The target was a DUF4440 domain-containing protein from Bacillota.

Target sequence: MNNVMEISEKIWKSLKEIDSDTLMDLVHSNAVFVHMGVTLSRDEEINIIKSREIIYKHVAFEEKTIHEFDTTVILLNKVKLTAIVSGNEVINPFVVTEIYTKINEELKLASFSYTRINY

Starting minibinder: FKLPADVYTAYEQYLLFRLLKLKVRSKALFEDHGIKPKTAEDVLEALENSSDPIGKELAKELFALAEALGKLAGTKEEQIEKIGNWILQ

Co-folded model of the target and the binder:
């Protein structure tokens, strides 16, 4: 449980660097990603990253909070993300809900949901 | 798939992610069934006529996106062709 911050950092790095092997290792095969209300499977997300349809240009990490359960950890990650989506630069403030669960004695990402902050 | 503005509304970003999901799922369906469409018309035909019920779902989504995008620029018919060609890329 204490290493969830390190796993999260590796996931964000892998999204930026298009490291699909690391993503497949840290992300459960049945995990879901939610972008602007659209739900993607893990494999759909990885394919979009590999095709460079989403490019993570810059991530400003602002605040993290952790809620621990017996086998589950929720990381609430407040960020400002600059991304290129299908060639279109977008800048969004988010709270990203990252849900990790213990599978075969390892923490794996189960859900990665972007909630846009509407200031 | 380029929209006309540098800064997008939440609605436009939602449409972009719907387009991305459509493309990825359509390509997966084609690969799973050994289908190799060559034109935008082939893409539509392959989706609509697929034995997999997901194919009709994807065709319906393509038409819904084309209609929404046609309200932003051009026509629905132009957007159908644009989406179909983009899926082939």
């Amino acid at each position: 449980m204490n290493n969830v911050m390190e796993i999260s950092e590796k996931i964000w790095k892998s999204l930026k660097e298009i490291d699909s092997d690391t993503l497949m290792d840290l992300v459960h095969s049945n995990a879901v990603f939610v972008h602007m209300g659209v739900t993607l499977s893990r494999d759909e997300e990885i394919n979009i990253i590999k095709s460079r349809e989403i490019i993570y240009k810059h991530v400003a990490f602002e605040e993290k909070t952790i809620h621990e359960f017996d086998t589950t950890v929720i990381l609430l990650n407040k960020v400002k993300l600059t991304a290129i989506v299908s060639g279109n630069e977008v800048i969004n403030p988010f709270v990203v809900t990252e849900i990790y669960t213990k599978i075969n004695e390892e923490l794996k990402l189960a859900s990665f949901s972007y909630t846009r902050i509407n200031y | 798939f380029k929209l006309p503005a540098d800064v997008y509304t939440a609605y436009e970003q939602y449409l972009l992610f719907r387009l991305l999901k459509l493309k990825v799922r359509s390509k997966a369906l084609f690969e799973d069934h050994g289908i190799k469409p060559k034109t935008a018309e082939d893409v539509l035909e392959a989706l609509e006529n697929s034995s997999d019920p997901i194919g009709k779902e994807l065709a319906k989504e393509l038409f819904a996106l084309a209609e929404a995008l046609g309200k932003l620029a051009g026509t629905k018919e132009e957007q159908i062709e644009k989406i179909g060609n983009w899926i082939l890329q």

All structures and binding outcomes described here were computed, not measured.

## Round 1

The binder substitution Leu20→Lys gave a large predicted loss. Leu20, in the first helix, had rested against target Ile48 and Glu53. Lysine kept both and reached Ile54, but a charge beside two isoleucines was probably costly, and no salt bridge to Glu53 formed in return. The starting design remained the template.

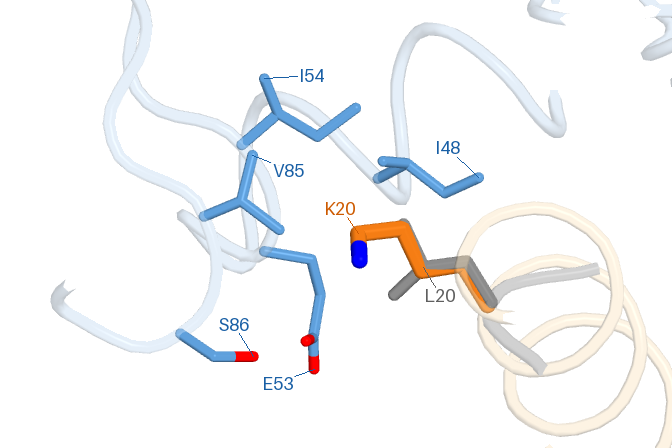
Leu20→Lys near target Ile48, Glu53 and Ile54, with the old side chain gray, the new one orange and target residues blue. Here and below, any dashes link polar atoms that lie close in one sampled model; the discussion ignores those that don't recur across predictions.

## Round 2

Phe1→Val left computed binding about level. Neither side chain, at the tip of the binder's N-terminal loop, made lasting contact with the target, so there was apparently little to lose. Phe1 was kept.

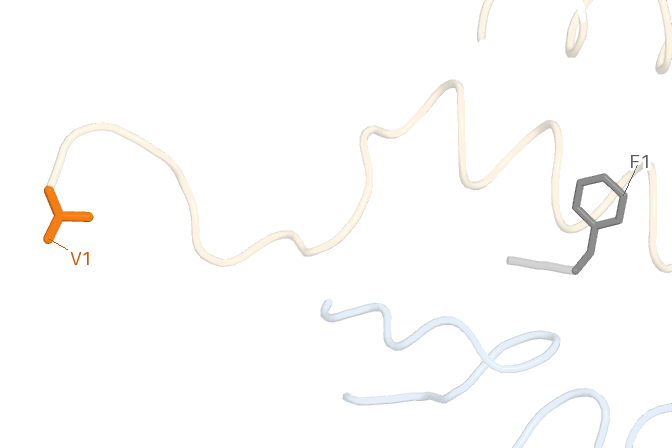
Phe1→Val, with the old binder overlaid on the new pose and no target residue close enough to draw.

## Round 3

With Phe1→Leu and Lys2→Ser together, the design ranked about the same. Neither loop position engaged the target steadily before or after. Binder Leu16 lost contact with target Asn88 at no evident cost, and the template stood.

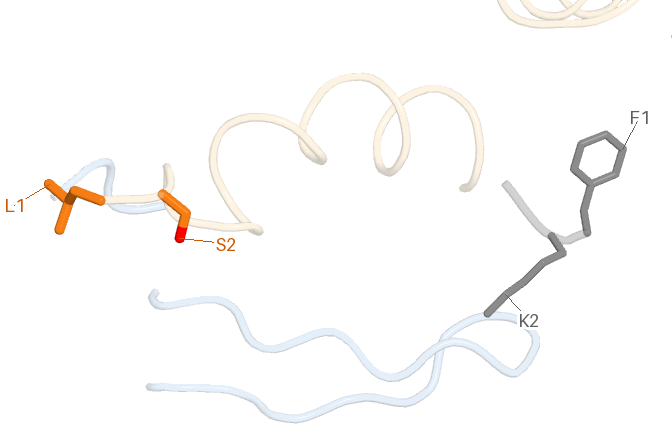
Phe1→Leu and Lys2→Ser, with the old binder overlaid on the new pose and no target residue in range.

## Round 4

Phe17→Val made no appreciable difference to predicted binding and was not adopted. From the first helix, Phe17 had touched target His35, Met36, Val38, Ile54 and Val85; valine gave up the last two. Binder Phe1 meanwhile gained backbone hydrogen bonding to target Ser86, which may have compensated.

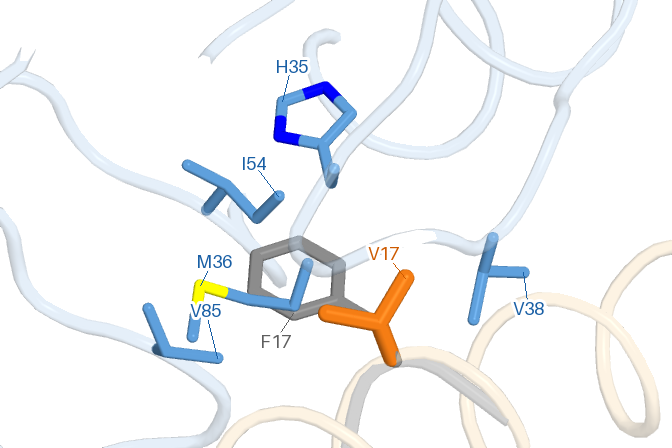
Phe17→Val among target His35, Met36, Val38, Ile54 and Val85.

## Round 5

Combining Leu3→Ser with Lys21→Asn sent computed binding sharply down. Loop position 3 had no stable target contact either way. In the helix, Lys21 had lain against target Val38 and Leu40 while hydrogen-bonding to the Thr39 backbone. The shorter asparagine kept the packing but lost that bond, a plausible cause, although the substitution was not tested alone.

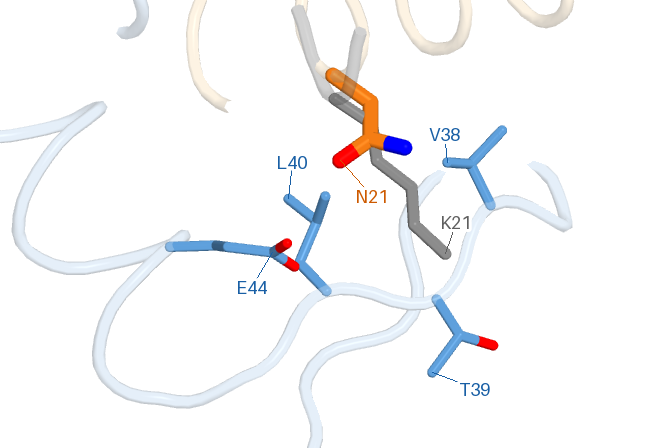
Lys21→Asn beside target Val38, Thr39 and Leu40.

## Round 6

Ala10→Glu produced a predicted gain. Alanine, in the first helix, had only grazed target Met36. Glutamate reached target Arg116, lying against it and forming a salt bridge, so its added length and complementary charge likely explain the result. This variant became the template.

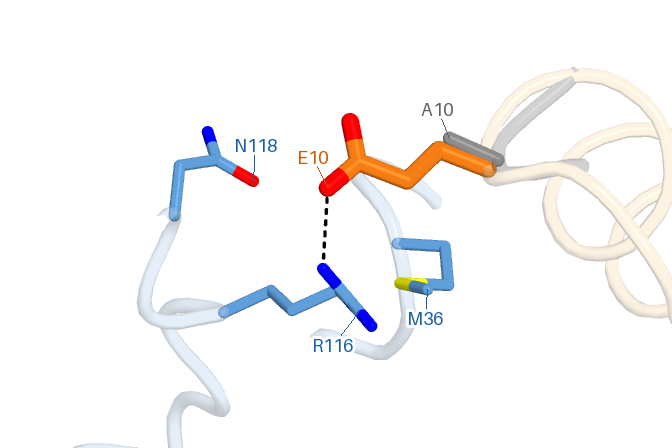
Ala10→Glu near target Met36, Arg116 and Asn118.

## Round 7

With Tyr8→Pro, the modelled interface improved. The loop tyrosine had hydrogen-bonded to target Asn88 and touched both it and Val90, whereas proline made no persistent contact. The contacts therefore do not explain the gain, though proline may have favorably restricted the loop. Pro8 joined Glu10 in the template.

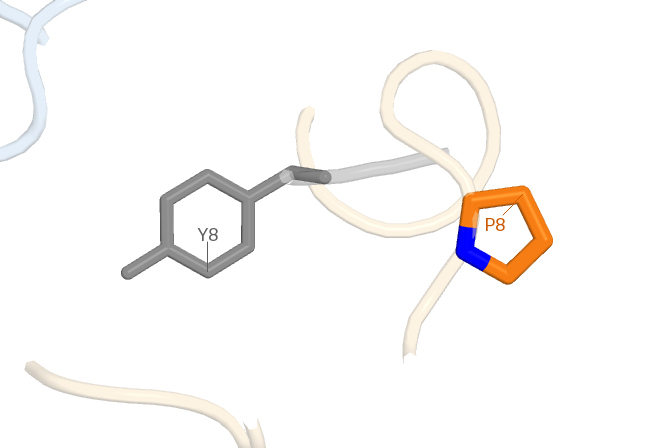
Tyr8→Pro, with the old binder overlaid on the new pose and no target residue near enough to show.

## Round 8

The pair Gln13→Tyr and Phe17→His ranked far worse. Gln13, in the first helix, had touched target Met36 and Val90 and hydrogen-bonded to Asn92, all of which tyrosine preserved. The more polar His17 hydrogen-bonded to target His35 but lost Met36, Ile54 and Val85. The backbone bonds that binder Phe1 made in this template also changed, shifting at target Ser86 and disappearing at Asn88. Either substitution could have contributed.

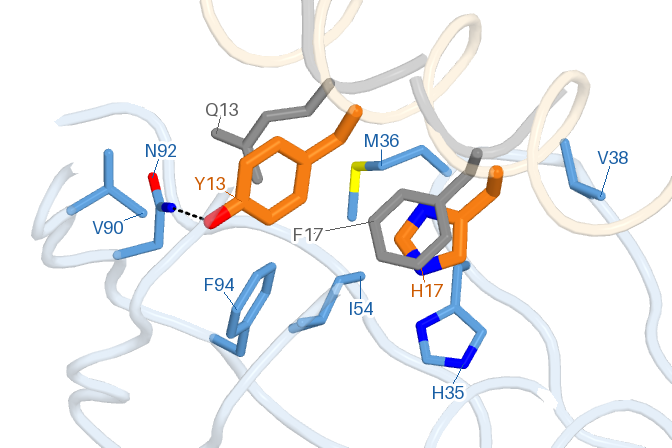
Gln13→Tyr and Phe17→His with target His35, Met36, Val38, Val90 and Asn92.

## Round 9

On its own, Gln13→Tyr was expected to give a weaker binder. Tyrosine retained target Met36 and the Asn92 hydrogen bond but lost Val90. Binder Phe1 lost its backbone bonds to target Ser86 and Asn88, and binder Glu10 its packing against Arg116. The bulky ring seems to have unsettled other parts of the interface.

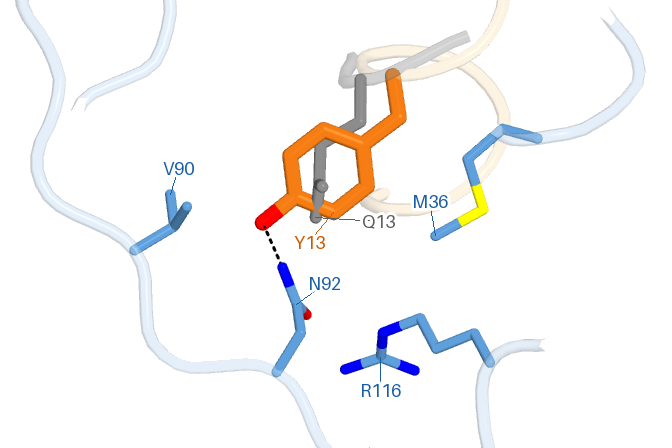
Gln13→Tyr near target Met36, Val90, Asn92 and Arg116.

## Round 10

After Glu12→Asn and Lys21→Ile, the modelled interface deteriorated markedly. Glu12, in the first helix, had merely brushed target Asn88, and asparagine found no steady partner. Ile21 still met target Val38 and Leu40, but its side chain could not hydrogen-bond to Thr39. Binder Arg25 bonded to that backbone instead, without rescuing the design. As in round 5, losing Lys21 was the likelier, though unisolated, cause.

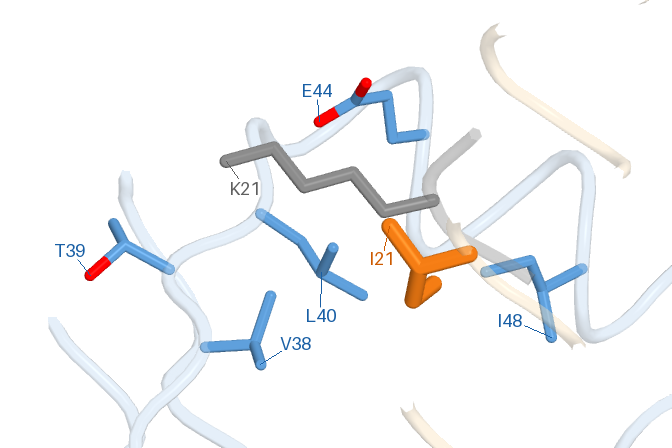
Lys21→Ile beside target Val38, Thr39 and Leu40.

## Round 11

Tyr14→Phe left predicted binding essentially unchanged. Both rings leaned from the first helix onto target Val38, suggesting that the hydroxyl added little. The template retained tyrosine.

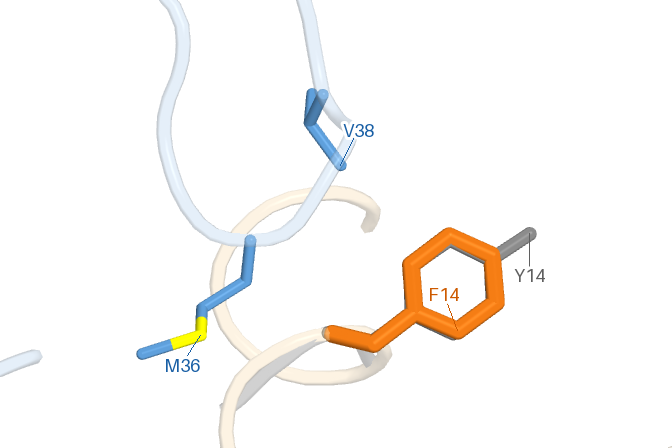
Tyr14→Phe beside target Met36 and Val38.

## Round 12

Glu10→Asn plus Phe17→Leu brought a predicted loss. Neutral Asn10 still touched target Arg116, but with a hydrogen bond in place of the salt bridge. Leu17 held target His35 and Val38 while letting go of Met36, Ile54 and Val85. Both the lost charge pairing and the reduced packing may have mattered.

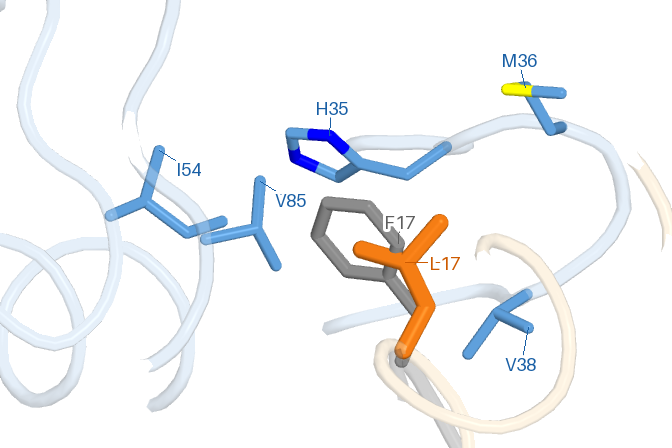
Phe17→Leu among target His35, Met36, Val38, Ile54 and Val85.

## Round 13

Leu20→Met ranked level with the template and was not carried forward. Methionine kept target Ile48 and Glu53 and extended to Ile54, Val85 and Ser86. The site apparently accepted a longer nonpolar chain without rewarding the extra reach.

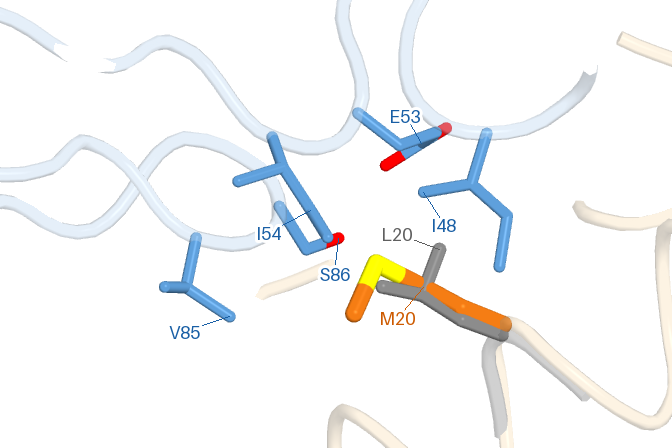
Leu20→Met near target Ile48, Glu53, Ile54, Val85 and Ser86.

## Round 14

When Gln13→Tyr was paired with Leu20→Ile, computed binding went down steeply. Both positions kept their target partners, but the binder's Phe1 backbone bonds and Glu10 packing were again disturbed. The drop exceeded that for Tyr13 alone, hinting that β-branched isoleucine suited this helical site less well, despite still touching target Ile48 and Glu53.

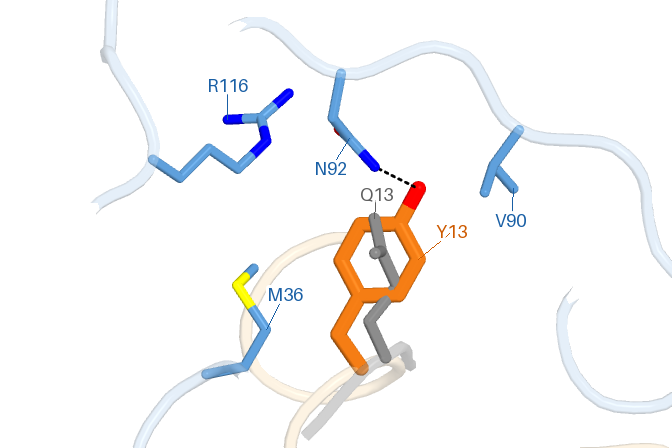
Gln13→Tyr with target Met36, Val90, Asn92 and Arg116.

## Round 15

The variant carrying Phe1→Tyr and Leu3→Met was expected to be a stronger binder. Tyr1 kept the backbone hydrogen bonds to target Ser86 and Asn88 and bonded further to Ser86. Where Leu3 had lacked a steady partner, Met3 lay against Asn88 and bonded to it through its own backbone. Binder Pro8 also settled onto target Asn88 and Val90, and binder Glu10 onto Met36. The loop probably sat more snugly, though neither substitution can be credited separately. Both entered the template.

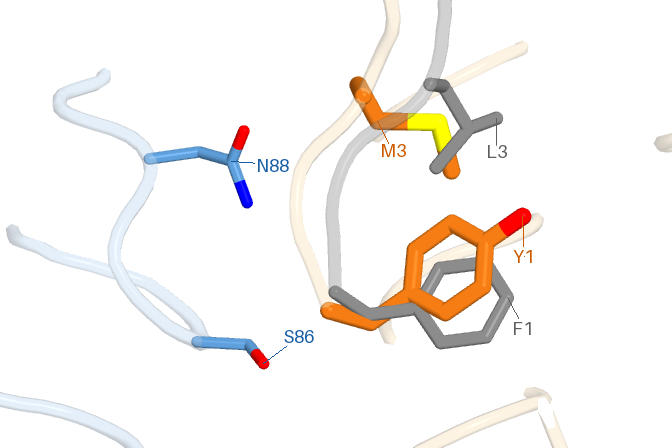
Phe1→Tyr and Leu3→Met beside target Ser86 and Asn88.

## Round 16

Phe17→Leu alone ranked worse. Leucine again kept only target His35 and Val38, while binder Gln13 lost target Met36 and binder Trp86 lost its hydrogen bond to target Ser86. Reduced packing may have contributed, but size alone cannot explain it, since the smaller valine was tolerated on an earlier template.

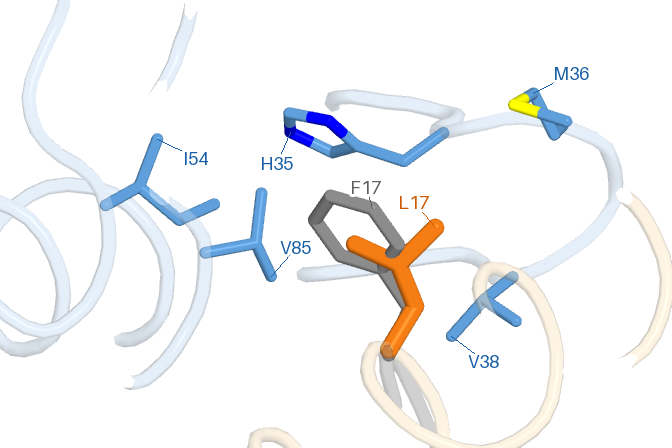
Phe17→Leu with target His35, Met36, Val38, Ile54 and Val85.

## Round 17

With Tyr1→Phe and Leu20→Ala, the modelled interface deteriorated. Alanine only skimmed target Ile48 and Glu53, where leucine had sat firmly. Phe1 lost the additional bond to target Ser86, and binder Met3 came away from target Asn88. A looser loop, an underfilled site at position 20, or both could account for the loss.

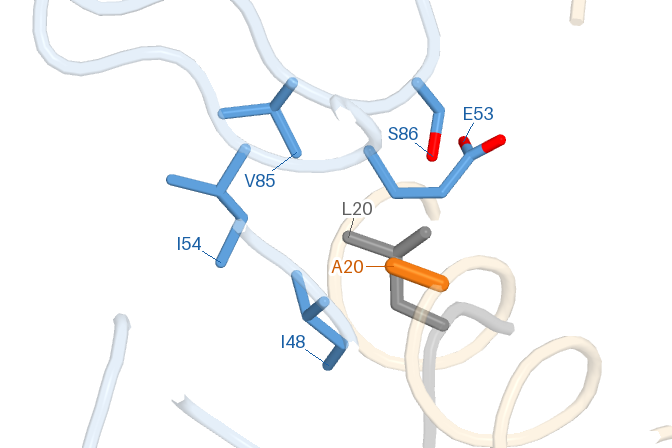
Leu20→Ala near target Ile48, Glu53 and Ser86.

## Round 18

Phe17→Glu lowered computed binding, leaving the template unchanged. Glutamate retained target His35, Met36 and Val38 but lost Ile54 and Val85. Valine had kept the same partners without penalty, so a charge on this largely nonpolar patch may have been the problem, although the templates differed.

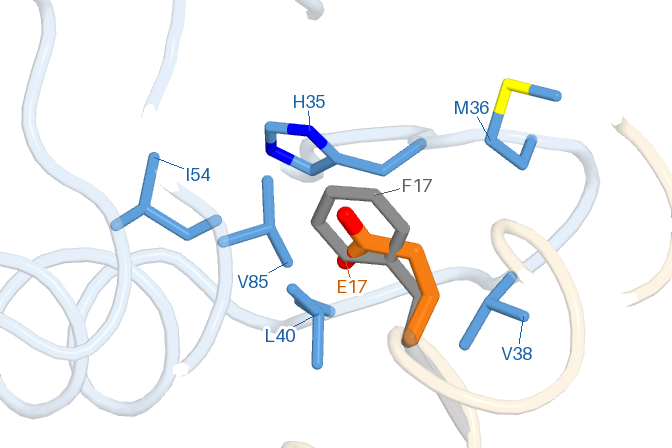
Phe17→Glu among target His35, Met36, Val38, Ile54 and Val85.

## The resulting design and what the predictions favored

The best design came from round 15 and carried Phe1→Tyr, Leu3→Met, Tyr8→Pro and Ala10→Glu. It ranked far better than the start, with a confidently predicted interface.

Final sequence: YKMPADVPTEYEQYLLFRLLKLKVRSKALFEDHGIKPKTAEDVLEALENSSDPIGKELAKELFALAEALGKLAGTKEEQIEKIGNWILQ

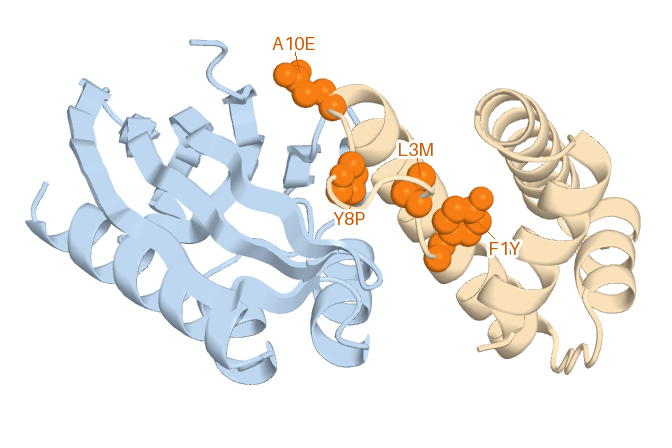
The final complex, with the target pale blue, the binder pale orange and side chains that differ from the start as orange spheres.

The binder's first helix carried most of the interface. The predictions favored a nonpolar center, with Phe17 across target His35, Met36, Val38, Ile54 and Val85, and leucine or methionine at position 20 against target Ile48. Tyrosine or phenylalanine served equally at 14. Around that center they favored polar side chains with matching target partners: Glu10 for Arg116, Gln13 for Asn92 and probably Lys21 for the Thr39 backbone. Binder Lys23 and Arg25 formed salt bridges with target Glu53 and Glu44, but were never varied. In the N-terminal loop, the preference was for Pro8 and the Tyr1/Met3 pair, whose backbone bonded to target Ser86 and Asn88.

The predictions argued against lysine at binder position 20, tyrosine at 13, and leucine or glutamate at 17, although valine there was neutral on the starting template. Asn10, His17, Ala20, Ile20 and replacements of Lys21 also look best avoided, but each was seen only alongside another substitution.